# Minibinder variants against a Brassica glycolipid transfer protein domain

A tyrosine on a loop marked one side of an otherwise largely helical site on the target, a Brassica glycolipid transfer protein domain-containing protein. A 63-residue minibinder laid two helices across this site.

Target sequence: MIDKDIEAGCVKKYGSHTRNLLKVKQGLEMIKVLCEELLATEGDDSLKDAAIKAYNQVLFPHHQYNIQKACATGLNSLPSKSLVLLLLGEAEETINVHLQSYVTASTPVIAYLDKLFLSKNLGIDW

Starting binder: MKKLLKFFKDFAFSFAIKEDRVEVEDFGVDEDEVIASLENKKKLFDIAFDIIEKNIKEIEKNN

A model of the two together, with the target as the first chain:
Amino acid sequence: MIDKDIEAGCVKKYGSHTRNLLKVKQGLEMIKVLCEELLATEGDDSLKDAAIKAYNQVLFPHHQYNIQKACATGLNSLPSKSLVLLLLGEAEETINVHLQSYVTASTPVIAYLDKLFLSKNLGIDW
Amino acid sequence: MKKLLKFFKDFAFSFAIKEDRVEVEDFGVDEDEVIASLENKKKLFDIAFDIIEKNIKEIEKNN
């Protein structure tokens, strides 16, 4: 699919498979950073703070102002960590094991996608 | 663990929705094209999270 996009000259076009795949990789990376921030912080407020940090690190640099504004509104509406854990049926100690599992499991997937884009001289900052 | 992965997938996909809403509103991209693009991204997220879930099971199996 990426090679078809290159041949057609539409790699960065809205809706291309290549652009969509890059956006998916950015989403996986944002969740990884979120997990890392949650593992490094404590307290009930930490979900919102960690999500804001993850967004600002991973997605914010790629977003136009209107998108940044919409995302900020959504991030500020996130529920407390306690409520999310209750809805998921998780204890705080149990959730940390699962957060680490995601970080470990997602790292090679993100790395593979990064290497794929770099190997085709597409970059990863768009 | 499945519930957590679904939460993560839904959370990440919500940003894709916000990105594409701006494309309709600000840049005039056709609504049908946006729907097709979101469906493609949803499938890609499903695939990616299936791979991640397999990796988690391998980690747990080896521990």

All structures and outcomes here were computed, and none came from an assay. Each candidate carried mutations in the binder and was compared with its parent, the best design up to that point.

## Phe8Leu, Phe15Leu and Asn40Arg

The candidate with leucine in place of both Phe8 and Phe15 and arginine in place of Asn40 was predicted to bind about as well as the parent, which was kept. Both leucines reached less of the target, with Leu15 retaining only target Met30 and Cys71. Arg40 hydrogen-bonded to the backbone of target Gly15, replacing a bond to Asn20.

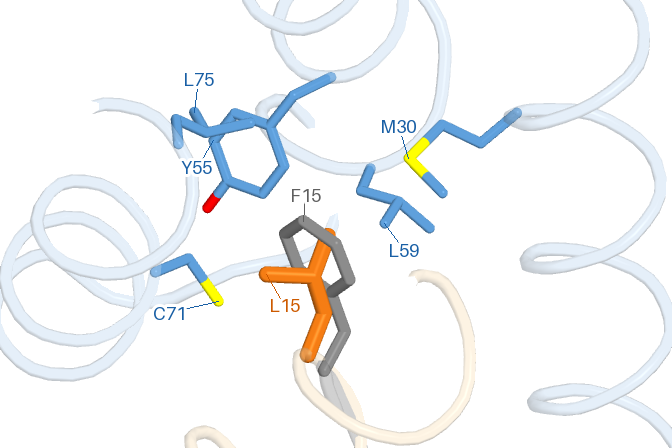
Leucine (orange) in place of Phe15 (gray), with target Met30, Tyr55, Leu59, Cys71 and Leu75 in blue. Each close-up shows one of several predicted models, with close polar atoms joined by dashes; the text counts only contacts that most of the models share.

## Ile51Gln

Glutamine in place of Ile51 made predicted binding stronger. On the binder's second helix, isoleucine had only grazed target Val109, whereas glutamine rested against it, perhaps through its longer reach. This candidate became the parent.

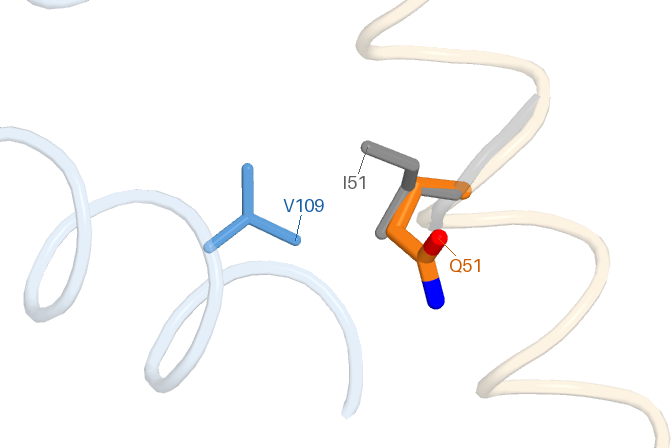
Glutamine in place of Ile51, beside target Val109.

## Met1Val, Leu4Phe and Phe15Pro

With valine in place of Met1, phenylalanine in place of Leu4 and proline in place of Phe15, binding was expected to decrease sharply. Pro15 kept only Leu59 of its target pocket, and Phe4 lost target Leu88 and Ile95. Proline may also have distorted the first helix, though its effect was not isolated.

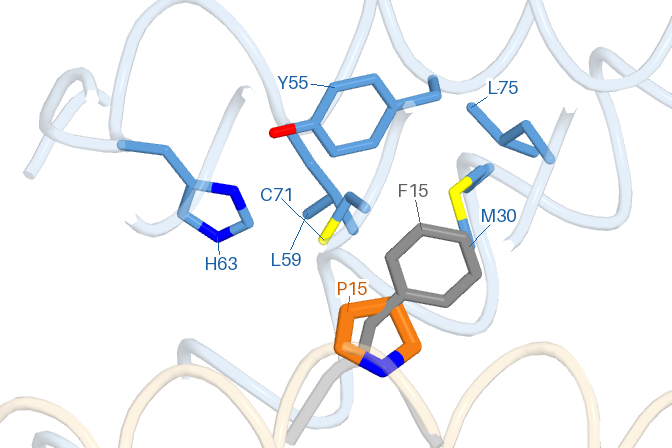
Proline in place of Phe15, with target Met30, Tyr55, Leu59 and Cys71.

## Asp20Gly, Glu23Leu and Ile56Val

With glycine in place of Asp20, leucine in place of Glu23 and valine in place of Ile56, modelled binding was much stronger, and all three were carried forward. Gly20 gave up a hydrogen bond to target Tyr14, Leu23 stayed against that ring, and Val56 kept target Ser101 but left Ala105. Binder Glu19 took over the salt bridge from Glu23 to target Arg19. Thinning a cluster of acidic side chains may have helped, but no single mutation could be credited.

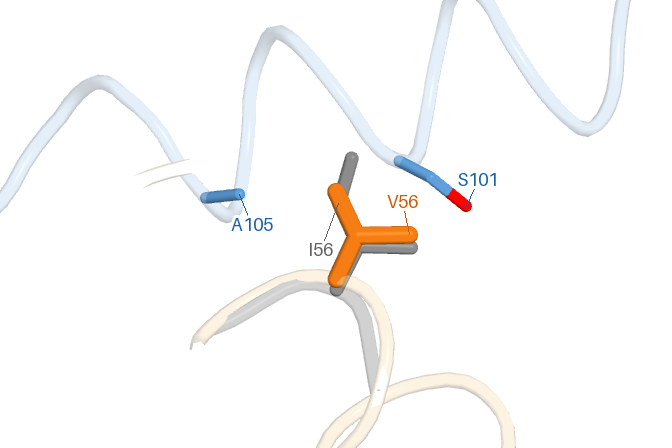
Valine in place of Ile56, with target Ser101 and Ala105.

## Leu5Val, Phe11Gly and Phe27Val

Given valine in place of both Leu5 and Phe27 and glycine in place of Phe11, the target was predicted to be held far more weakly. Gly11 vacated a hydrophobic pocket formed by target Met30, Ile31, Leu34, Leu75 and Leu78, a plausible cost. However, Val5 also lost target Tyr102, and Val27 scarcely reached target Gln64.

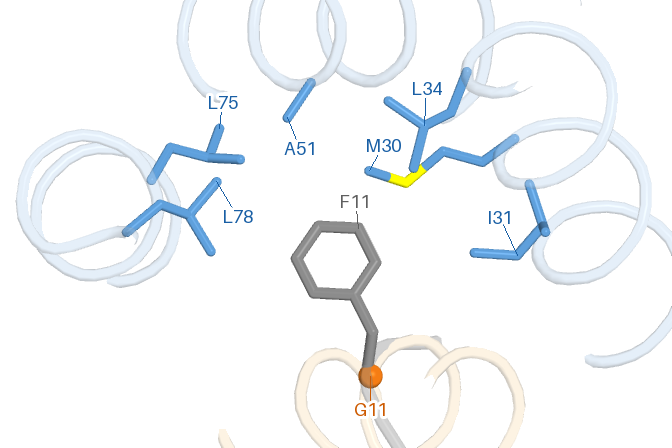
Glycine in place of Phe11, with target Met30, Ile31, Leu34, Leu75 and Leu78.

## Phe11Leu

Leucine in place of Phe11 left computed binding about as it was, and the parent stayed. Leucine retained only target Ile31, while binder Leu4 gained target Leu88. A smaller hydrophobic side chain apparently sufficed here.

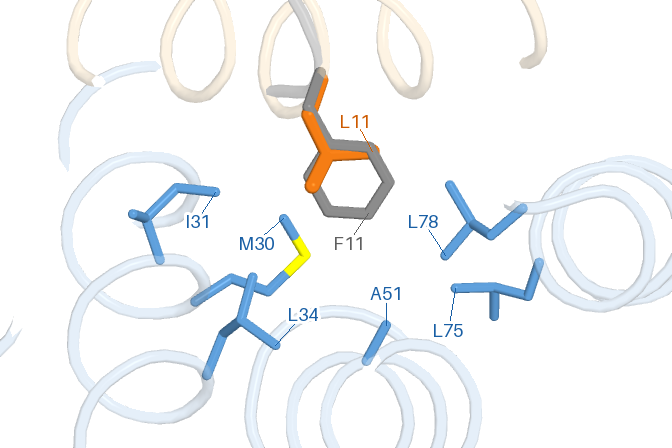
Leucine in place of Phe11, with target Met30, Ile31 and Leu34.

## Lys3Met, Phe27Ser and Gln51Leu

The candidate with methionine in place of Lys3, serine in place of Phe27 and leucine in place of Gln51 was modelled as a roughly equivalent binder and was not kept. Met3 settled against target Leu88, possibly offsetting looser contact from Ser27 to target Gln64 and from Leu51 to target Val109.

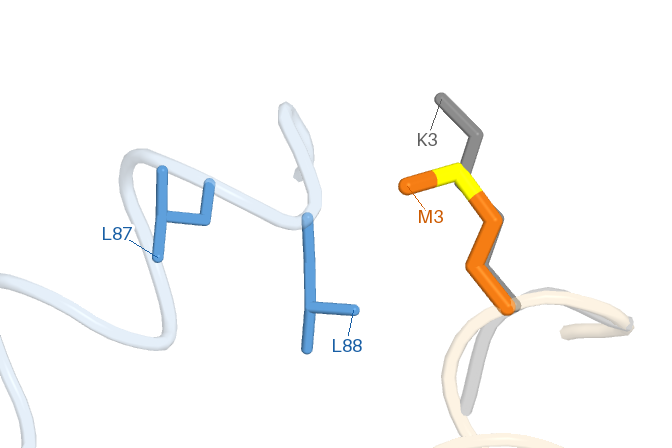
Methionine in place of Lys3, beside target Leu87 and Leu88.

## Met1Tyr, Lys41Leu and Phe45Ile

Tyrosine in place of Met1, leucine in place of Lys41 and isoleucine in place of Phe45 made predicted binding much weaker. The old residues had touched target His98, Tyr102, Asn20, Val24 and Gly27. The candidate could not be placed reliably on the target, so its contacts offered no explanation.

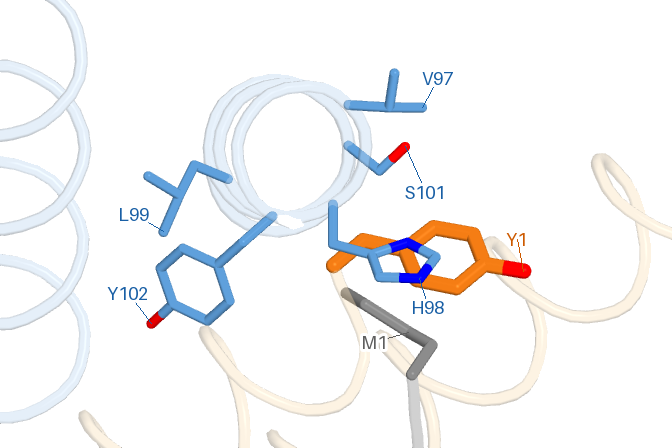
Tyrosine in place of Met1, overlaid on the parent's pose near target His98 and Tyr102.

## Phe8Arg and Leu23Val

With arginine in place of Phe8 and valine in place of Leu23, binding was expected to fall steeply. Arg8 lost target Ile31 and Cys35, Val23 left target Tyr14, and the binder shifted. A charge probably suited the hydrophobic patch poorly, although either mutation could have contributed.

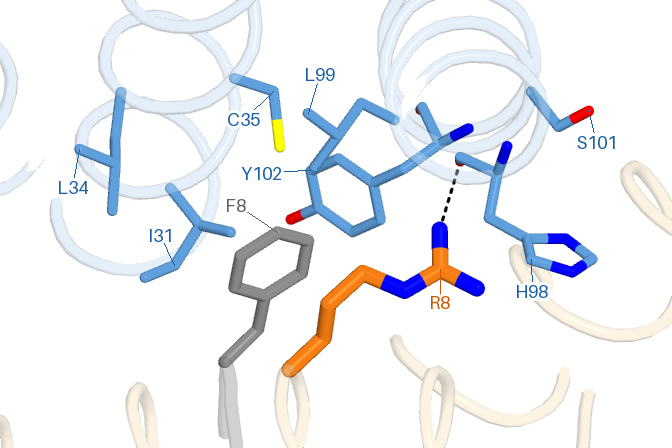
Arginine in place of Phe8, with target Ile31, Cys35 and Tyr102.

## Phe7Val and Asn40Ser

With valine in place of Phe7 and serine in place of Asn40, predicted binding was about the same, and neither was adopted. Position 7 only brushed the target before and after, and serine preserved the hydrogen bond to target Asn20.

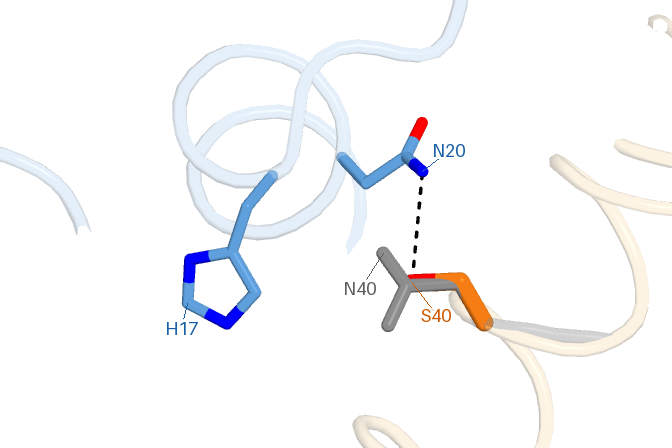
Serine in place of Asn40, with target His17 and Asn20.

## Phe15Trp

Given tryptophan in place of Phe15, the target was expected to be held much more weakly. The larger ring met the same target residues, so the local contacts did not explain the drop. It may have crowded the pocket and nudged the binder, whose Leu5, Lys18 and Val56 all lost contacts.

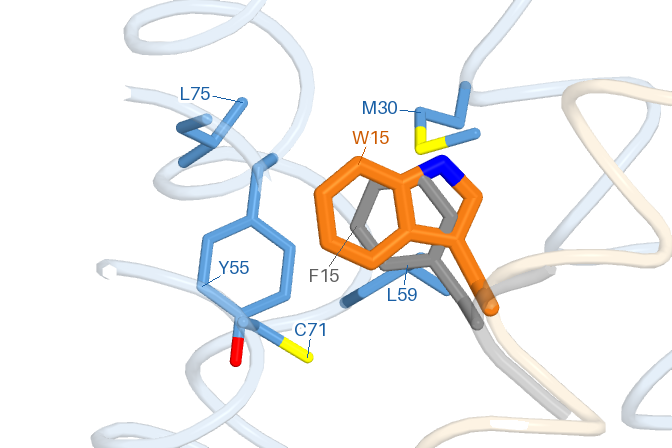
Tryptophan in place of Phe15, among target Met30, Tyr55, Leu59, Cys71 and Leu75.

## Phe8Leu and Phe45Tyr

Leucine in place of Phe8 and tyrosine in place of Phe45 strengthened computed binding, giving a new parent. Leu8 kept target Ile31 and Tyr102 but lost Cys35. On the second helix, Tyr45 added target Leu28 to Val24 and Gly27. That broader contact may have helped, but neither mutation was tried alone.

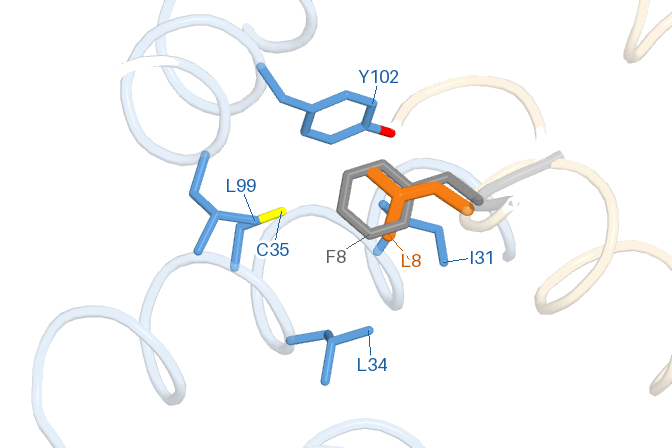
Leucine in place of Phe8, with target Ile31, Cys35 and Tyr102.

## Val34Met and Ser37Leu

The candidate with methionine in place of Val34 and leucine in place of Ser37 was predicted to be a weaker binder than the parent. Both positions lost contact with target Tyr14. Leu37 lay against target Gly15 and, lacking a hydroxyl, bonded to Asn20 through the backbone.

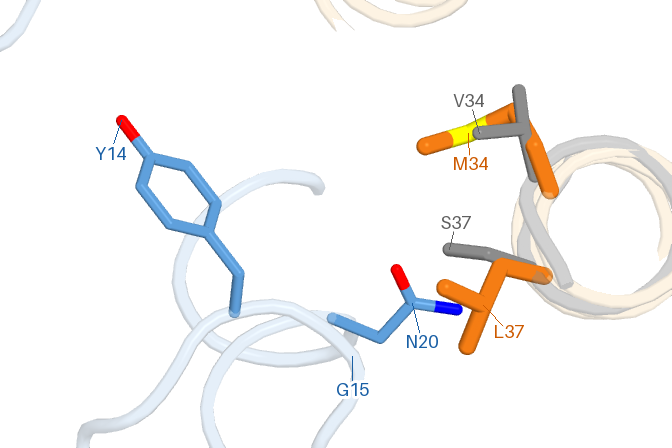
Leucine in place of Ser37 and methionine in place of Val34, with target Tyr14, Gly15 and Asn20.

## Ser37Tyr

Tyrosine in place of Ser37 made modelled binding weaker. It touched target Tyr14 and Gly15 and had a backbone hydrogen bond to Asn20, but binder Val34 lost its contact with Tyr14. As with leucine, bulk seemed to fit poorly beside this loop.

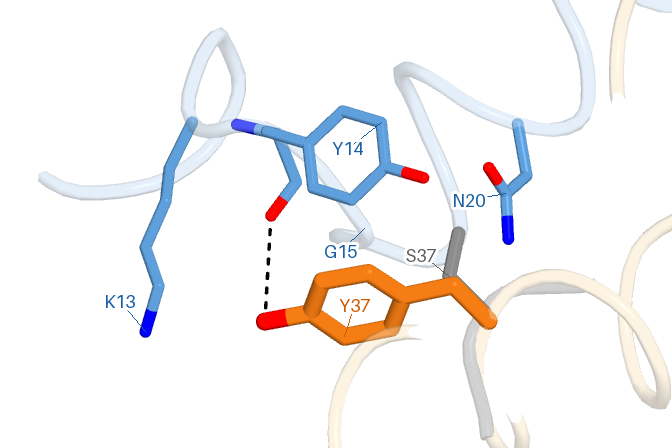
Tyrosine in place of Ser37, with target Tyr14, Gly15 and Asn20.

## Met1Tyr and Phe27Gln

With tyrosine in place of Met1 and glutamine in place of Phe27, binding was expected to decrease greatly. Tyr1 kept target His98 but lost a backbone hydrogen bond to Glu90, while Gln27 traded packing against target Gln64 for a hydrogen bond. Both candidates carrying Tyr1 fared badly, though neither isolated it.

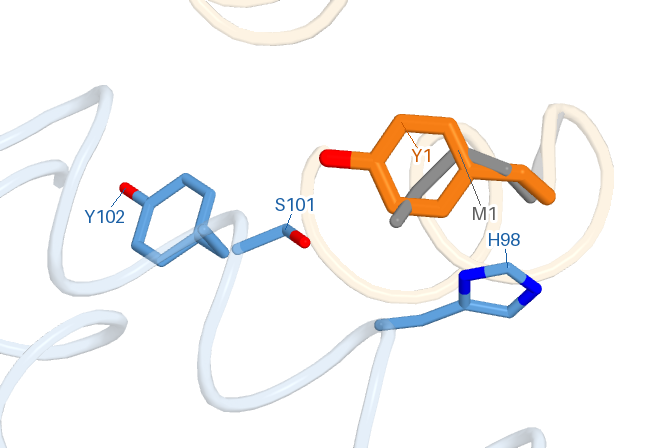
Tyrosine in place of Met1, with target His98, Ser101 and Tyr102.

## Leu8Glu

With glutamate in place of Leu8, predicted binding was weaker than for the parent. Glutamate kept target Ile31 and Tyr102 and added a hydrogen bond to His98, which probably did not repay the cost of putting a charge in hydrophobic surroundings.

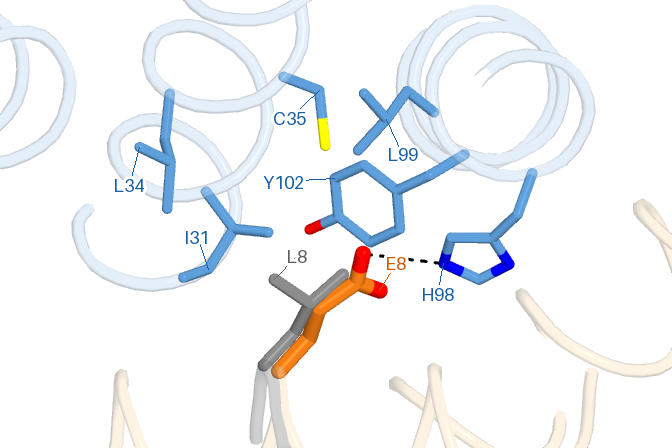
Glutamate in place of Leu8, with target Ile31, His98 and Tyr102.

## Val56Phe

Given phenylalanine in place of Val56, the target was predicted to be held more weakly. The ring reached target His98 as well as Ser101, but binder Glu60 lost its hydrogen bond to that histidine, suggesting that the added bulk displaced a useful interaction.

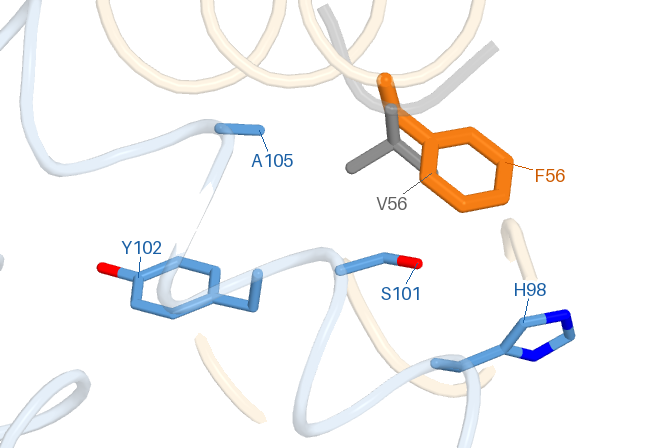
Phenylalanine in place of Val56, with target His98 and Ser101.

## What the predictions favored

The best design had leucine in place of Phe8 and Glu23, glycine in place of Asp20, tyrosine in place of Phe45, glutamine in place of Ile51 and valine in place of Ile56. It was predicted to bind far better than the start, with a confidently modelled interface.

Final binder: MKKLLKFLKDFAFSFAIKEGRVLVEDFGVDEDEVIASLENKKKLYDIAFDQIEKNVKEIEKNN

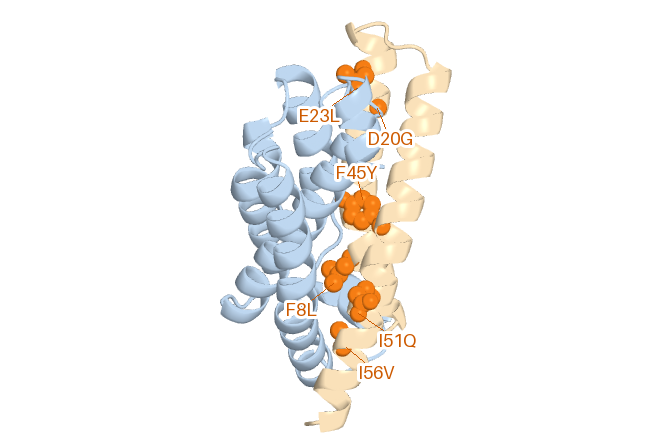
The final complex, with the target pale blue, the binder pale orange and side chains that differ from the start as orange spheres.

The predictions favored hydrophobic side chains at binder positions 8, 11 and 15, facing the surface around target Met30 and Ile31. Leucine or phenylalanine served at each. Candidates with a charge at 8, glycine at 11, or proline or tryptophan at 15 fell behind, although only glutamate and tryptophan were tested alone.

Near target Tyr14 and Asn20, the preferred binder had Gly20, Leu23, Val34, a small serine at 37 and a hydrogen-bonding residue at 40. Further along its second helix, Leu44, Tyr45, Phe49 and Ile52 together covered target Val24, Leu28 and Tyr102, and glutamine outranked isoleucine at 51. The predictions argued against bulky side chains at 37, an aromatic ring at 56 and, less certainly, tyrosine at 1.